# Side-chain edits in a minibinder against an L,D-transpeptidase domain

Target, the L,D-TPase catalytic domain-containing protein from Verrucomicrobiota: MVISLSRQRAFVYVGNRLAIDSPICSGKRTGMTPKGQFTILEKDLNHRSTIYGNFVDNLGRVVKAGVSTRIDSAPSGTHFVGAPMKRFLRMTLKGIGLHAGYLPGYPDSHGCIRLPADMATIIYNMVPLGTPVVVE

Starting binder, 88 residues: NNSNAEPTEESKAQRERMKAELRMIFKRLIKSIRNGEKLSKKLLDAFEDAYYDLRAFMEKNGFPVEDADALMDRMMAILQAELAKAQQ

Backbone model:
């Protein structure tokens, strides 16, 4: 799999044949999505962010929405529930990888590579653990 | 003397404790690879949390965050090399 940051595209090859050409949304600033050679370390159908999400009470009610564990403190009697990152393909130890998400038409993430929901499904189902990923 | 430019001895000691925790989790990941085991989601999440805690602590306490970035880059390189050896 090849990720072109300059083109904002993901390319998946079967042998030497291009099988998938998907739009992406990568990190907002240069260096947020690292360049280099990686492998798929983990697949998780229903991953949740460890950084961004909501504080919820013991009844599951959202007490405070749109929070960051690095900025916000949990109100008494609440716990953090991370935002969904569906069909997560982990590339790095920093928790950077590919997942289903919104594509605004320009680089906008915190470092992860967002895919349209249909492409995320196709790519997740065809890409095994250990698949090489080149980010350029 | 500008305290934003120089970290305290207490913060240097805490930085080293956080680095040691990160290294301990990393060693468990490398052991799993060498044993041919699937990398645990729990362990991967714990490593990620430890890294971002270290990086945030360094930024808040006047350490160059580039040092945390460089440490991560080295750990990723080691991880990738171990994965390549295990797949041969």
């Amino acid at each position: 799999m090849v990720i072109s940051l300059s083109r904002q595209r993901a390319f998946v090859y079967v042998g030497n044949r291009l099988a998938i050409d998907s739009p992406i949304c990568s990190g907002k600033r240069t260096g947020m999505t690292p360049k280099g050679q990686f492998t798929i370390l983990e697949k998780d159908l229903n991953h949740r962010s460890t950084i961004y999400g909501n504080f919820v009470d013991n009844l599951g009610r959202v007490v405070k929405a749109g929070v960051s564990t690095r900025i916000d403190s949990a109100p008494s009697g609440t716990h953090f529930v991370g935002a969904p990152m569906k069909r997560f393909l982990r590339m790095t130890l920093k928790g950077i990888g590919l997942h289903a998400g919104y594509l605004p038409g320009y680089p906008d993430s915190h470092g992860c590579i967002r895919l349209p929901a249909d492409m995320a499904t196709i790519i997740y189902n065809m890409v095994p653990l250990g698949t090489p990923v080149v980010v350029e | 003397n500008n305290s934003n430019a120089e970290p305290t001895e207490e913060s240097k000691a805490q930085r080293e404790r956080m680095k040691a925790e990160l290294r301990m989790i990393f060693k468990r990941l490398i052991k799993s690879i060498r044993n041919g085991e699937k990398l645990s989601k729990k362990l991967l999440d714990a490593f990620e949390d430890a890294y971002y805690d270290l990086r945030a602590f360094m930024e808040k306490n006047g350490f160059p965050v580039e040092d945390a970035d460089a440490l991560m880059d080295r750990m990723m390189a080691i991880l990738q090399a171990e994965l390549a050896k295990a797949q041969q």

The site spans target strand residues, including T39, L41, E42 and R90, and loop residues, including T50, I51, R70 and T92 to G95. The binder meets it mainly with helices 2 and 3. All structures and binding outcomes are computed, not measured. Each variant is compared with the reference, the best design up to that point.

## 1. F26Y and L29R

Of the reference and the F26Y/L29R variant, the reference is predicted to bind far better. In helix 1 of the reference, F26 rests on target L93 and L29 grazes it. The variant cannot be placed reliably on the target. A hydroxyl and a charge may be poorly accommodated beside this leucine, or may disturb the binder's own packing.

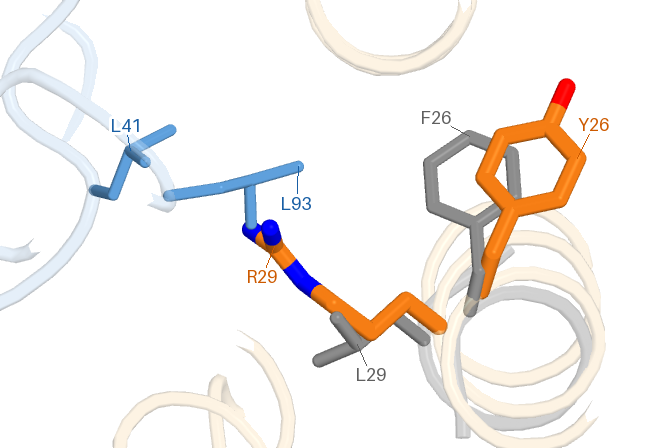
F26Y and L29R, overlaid on the reference pose near target L41 and L93, with old side chains gray, new ones orange and target residues blue. Throughout, dashed lines are the polar contacts of just the one model drawn; the description keeps to bonds found in a majority of the models.

## 2. E48N and D49E

The sequence containing E48N and D49E is predicted to bind much more loosely. In helix 2, binder E48 forms a salt bridge with target R90. The shorter, neutral N48 still hydrogen-bonds to target T50 and adds a bond to the target K94 backbone, but loses the bridge and the contact with target G95. Binder E49 packs on target T50, which D49 only brushes. The lost charge pair is a plausible cause.

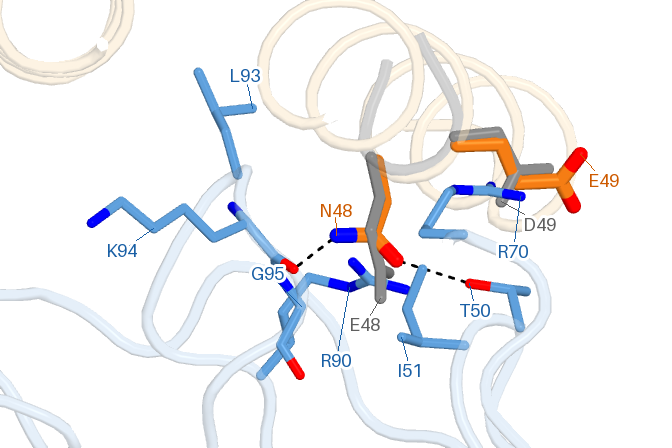
E48N and D49E with target T50, R90, K94 and G95.

## 3. L44E and Y52W

Against the reference, L44E with Y52W is at a large predicted disadvantage. In helix 2, binder L44 lies against target E42 and R90, while binder Y52 contacts target I51, R70 and K94. No dependable pose emerges for the variant. Repulsion from target E42 or crowding by the larger indole could be responsible.

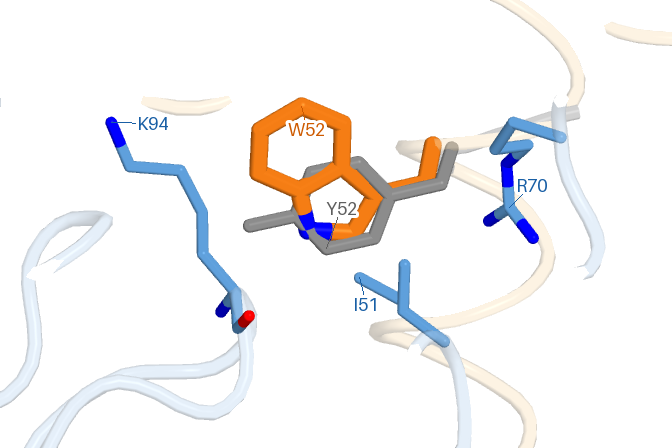
Y52W, overlaid on the reference pose, with target I51, R70 and K94.

## 4. D49E and M76Q

Between the reference and the D49E/M76Q variant, the better predicted binder is the variant. In helix 3, binder M76 packs on target T92 and L93. Q76 keeps the T92 contact and hydrogen-bonds to the L93 backbone, suggesting that an amide suits the exposed main chain of this loop. Binder E49 packs on target T50 and bonds through its backbone to target R70, and binder K41 gains a salt bridge with target E42. Neither edit is tested alone, and both are carried forward.

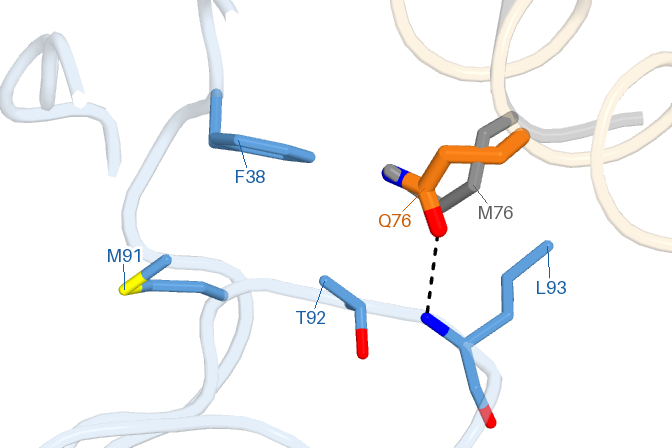
M76Q with target M91, T92 and L93.

## 5. L44F and D53N

With L44F and D53N, the sequence is expected to bind more loosely. Binder F44 extends the leucine's contacts to target L41 and L93, but binder K38, L39 and K41 each lose a packing contact nearby. In helix 2, neutral N53 gives up the salt bridge that D53 makes with target R70. The added contacts apparently do not offset these losses.

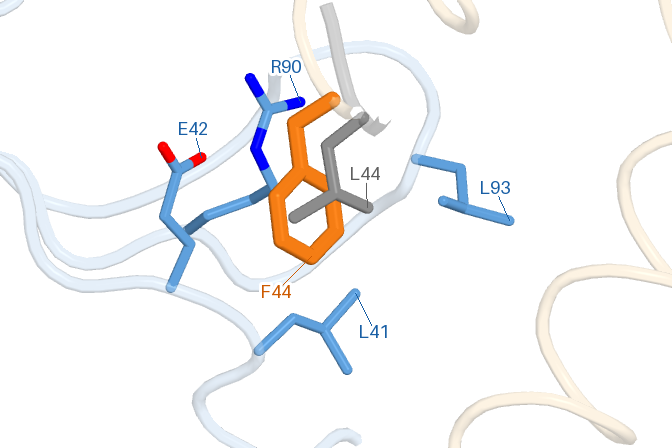
L44F with target L41, E42, R90 and L93.

## 6. L44E and Y52W

L44E with Y52W, now set against the updated reference, again leaves the reference far ahead in predicted binding. The variant has no reliable pose, so the edits at binder positions 49 and 76 do not rescue this combination.

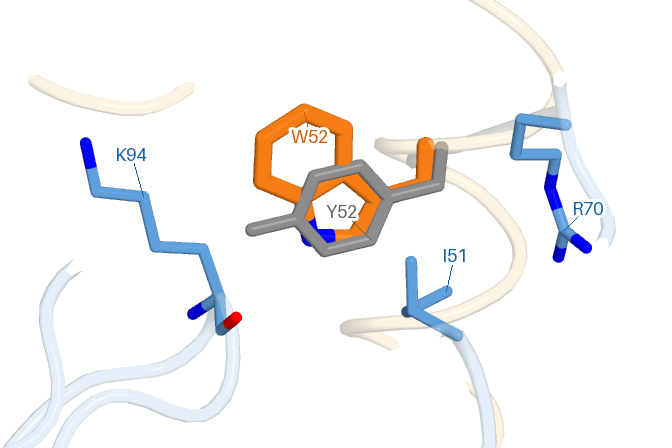
Y52W, superposed on the reference pose beside target I51, R70 and K94.

## 7. Y52H and M72V

Of the reference and the Y52H/M72V variant, the variant is the stronger predicted binder. Binder H52 keeps the tyrosine's contact with target I51 but leaves R70 and K94. In helix 3, V72 touches target K94, whereas M72 also reaches L93. Binder E48 gains packing on target I51, and binder E49 takes over its hydrogen bond to target T50 while losing the bond to R70. Smaller side chains may let the helices seat better, although the contacts do not clearly explain the gain. Both edits enter the reference.

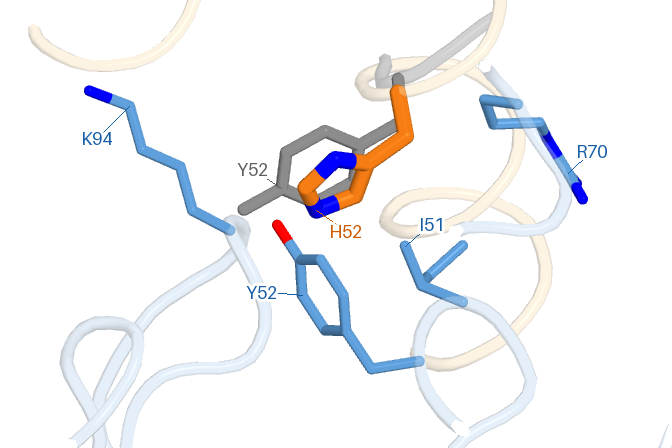
Y52H with target I51, Y52, R70 and K94.

## 8. A50G and Q80E

The sequence containing A50G and Q80E is predicted to bind about as tightly as the reference, which is retained. Binder position 50, in helix 2, has no lasting target contact as either residue. In helix 3, E80 preserves the glutamine's packing on target F38 and hydrogen bond to T39, and adds a bond to the T39 backbone without evident benefit.

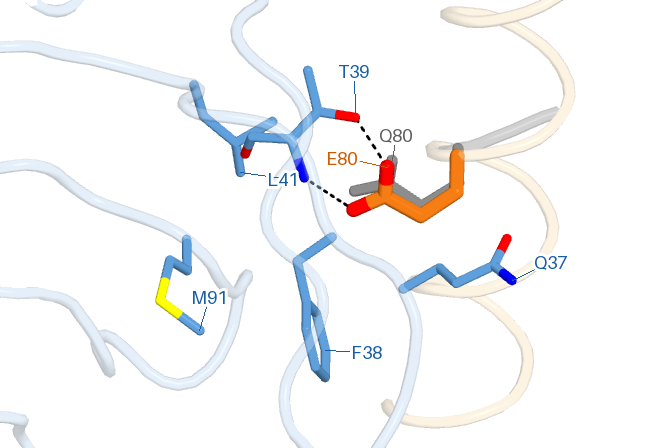
Q80E with target F38, T39 and L41.

## 9. E49D and Q80E

For E49D with Q80E against the reference, the predicted result is roughly a tie. Binder D49 keeps the hydrogen bond to target T50, trading packing there for a salt bridge and a backbone bond to target R70. Binder E80 behaves as before, and binder E48 leaves target I51. Either acid appears acceptable at position 49 in this background, and the reference stands.

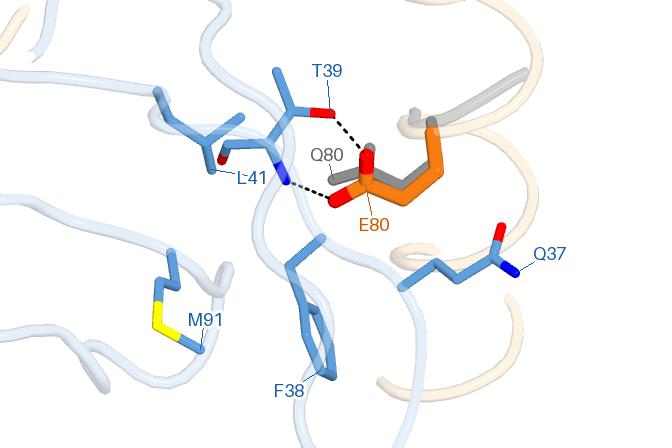
Q80E beside target Q37, F38 and T39.

## 10. E49Q and D73W

Comparing the reference with the E49Q/D73W variant, the reference is the better predicted binder. Binder Q49 loses the glutamate's hydrogen bond to target T50. In helix 3, W73 exchanges the aspartate's salt bridge with target K94 for packing on target P34 and F38. The bridge from binder D53 to target R70 also disappears. These charge pairs may be worth more than the new aromatic contact.

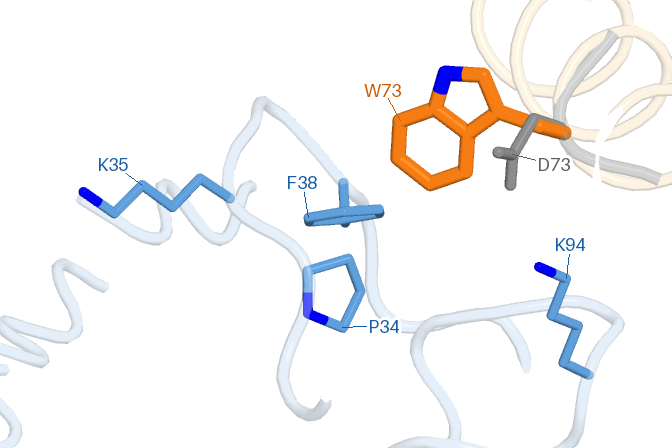
D73W with target P34, F38 and K94.

## 11. Q80E and Q87R

The sequence carrying Q80E and Q87R binds with essentially unchanged predicted tightness and is not adopted. Binder E80 again adds a bond to the target T39 backbone. At the end of helix 3, Q87 has no stable contact and R87 only skims target T39 and G130, so this position seems peripheral.

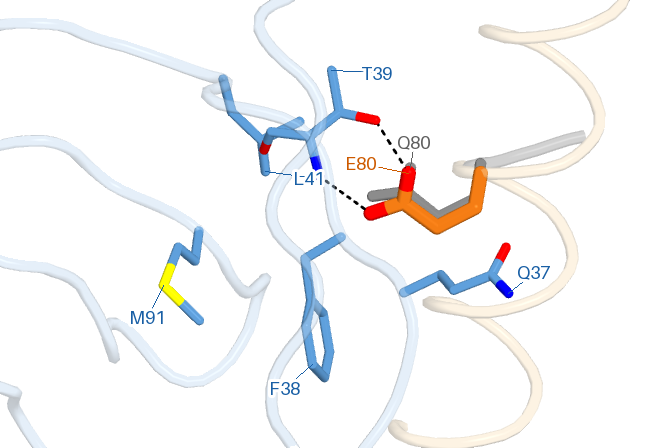
Q80E with target F38, T39 and M91.

## 12. K12D and F47Y

K12D with F47Y is about level with the reference in predicted binding, and neither edit is kept. Binder position 12, in helix 1, makes no steady target contact with either charge. In helix 2, Y47 packs on target L93 just as F47 does, suggesting that the ring does the work and the hydroxyl is tolerated.

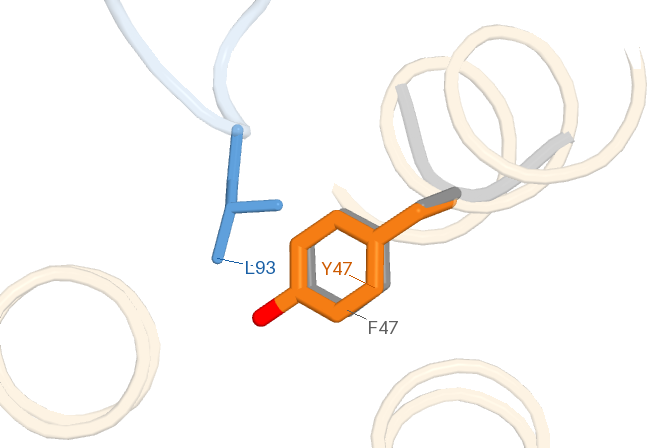
F47Y with target L93.

## 13. L39I and Q80M

Of the reference and the L39I/Q80M variant, neither is clearly the better predicted binder, so the reference remains. In the binder's loop, I39 largely withdraws from target L41, on which L39 packs, and K38 leaves target L129. Binder M80 replaces the hydrogen bond to target T39 with packing and still contacts F38. That bond therefore seems dispensable.

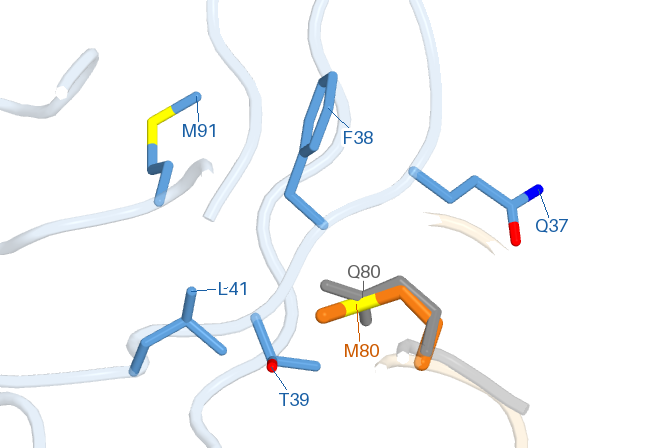
Q80M with target F38, T39 and L41.

## 14. E48H and D53H

The sequence containing E48H and D53H is modelled to bind far more loosely. Binder H48 hydrogen-bonds to target T50 and the K94 backbone but lacks the glutamate's salt bridge to R90. Binder H53 loses the aspartate's bridge to target R70, and binder E49 lets go of target T50. As in variant 2, neutral hydrogen bonds appear a poor substitute for pairing with an arginine.

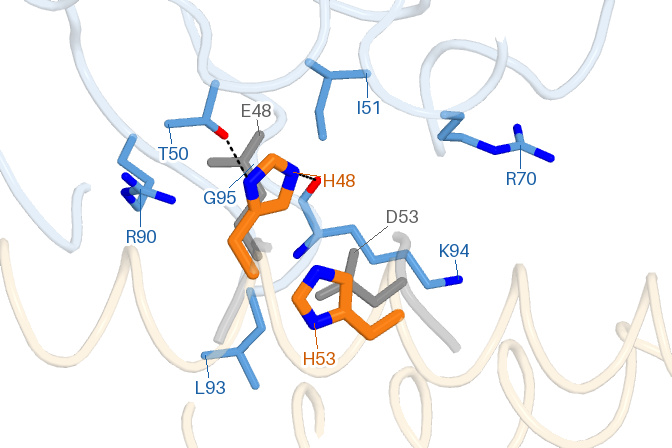
E48H and D53H with target T50, R70, R90 and K94.

## 15. L44D and H52E

Set against L44D with H52E, the reference has a large predicted advantage. Binder D44 loses the leucine's packing on target R90 and places a negative charge beside target E42. Binder E52 stays on target I51 and gains a salt bridge with R70, although binder R55 now lies near that same arginine. Repulsion at position 44 would also fit the results with L44E, but no variant isolates it.

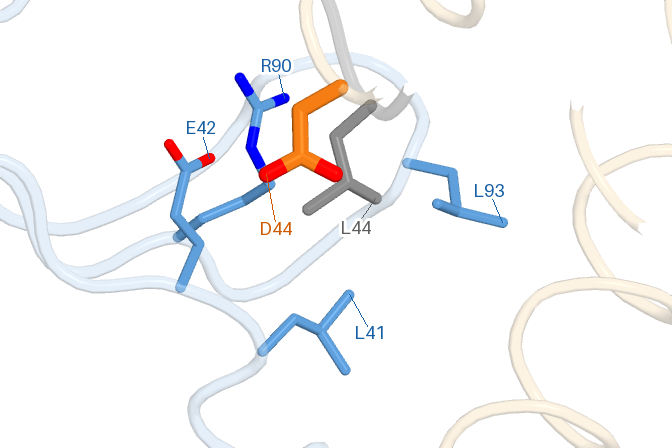
L44D with target L41, E42, R90 and L93.

## 16. F26L and H52D

Between the reference and the F26L/H52D variant, the prediction favors the reference. Binder L26 scarcely reaches target L93, on which F26 packs. Binder D52 keeps the contact with target I51 and hydrogen-bonds to T50, while binder E49 loses its bond to T50 and E48 its packing on I51. Thinner cover of the target leucine or a third acid near its T50 loop could explain the decline.

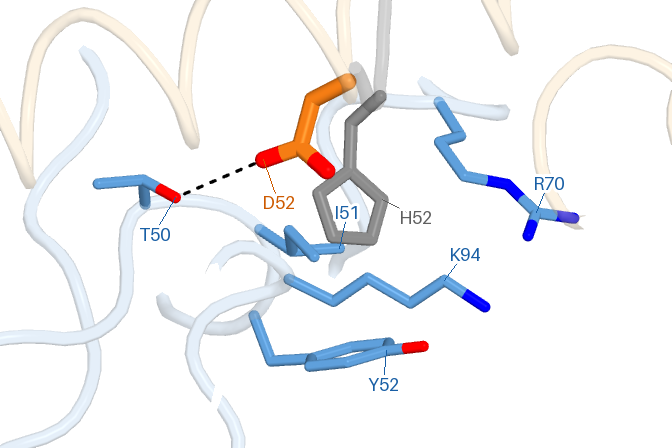
H52D with target T50, I51 and R70.

## What the predictions favor

The best design is variant 7, carrying D49E, Y52H, M72V and M76Q. It has a confidently modelled interface and is predicted to bind far better than the start.

Final binder: NNSNAEPTEESKAQRERMKAELRMIFKRLIKSIRNGEKLSKKLLDAFEEAYHDLRAFMEKNGFPVEDADALVDRMQAILQAELAKAQQ

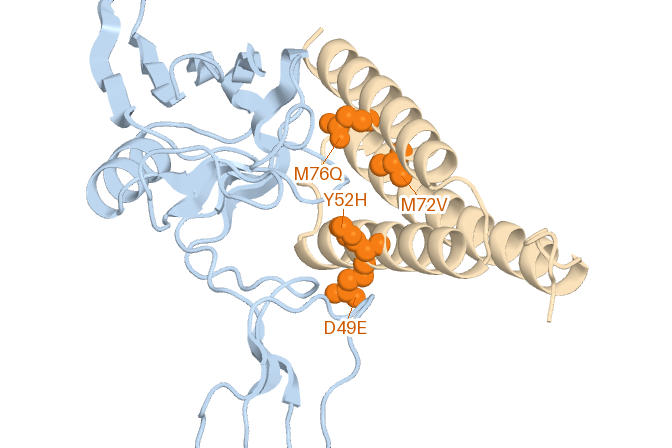
The final complex, with the target pale blue, the binder pale orange and side chains that differ from the start as orange spheres.

Because edits come in pairs, preferences at single positions are inferences. The predictions favor nonpolar cover for target L93 from binder F26, L79 and an aromatic at 47, with Q76 bonding to the backbone of the same loop. They favor acids facing the target's basic residues: binder D45 and E48 for R90, D53 for R70 and D73 for K94. An acid at binder 49 suits target T50, and the compact pair H52 and V72 suits target I51 and K94. Leucine is favored at binder 44, while position 80 accepts Q, E or M.

The changes to avoid are those seen in variants with weaker predicted binding: removing the charge at binder 48, 53 or 73, placing an acid or a bulky ring at 44 beside target E42, putting tryptophan or an acid at 52, and making 26 and 29 more polar or 26 smaller. Added contacts alone do not reliably improve predicted binding.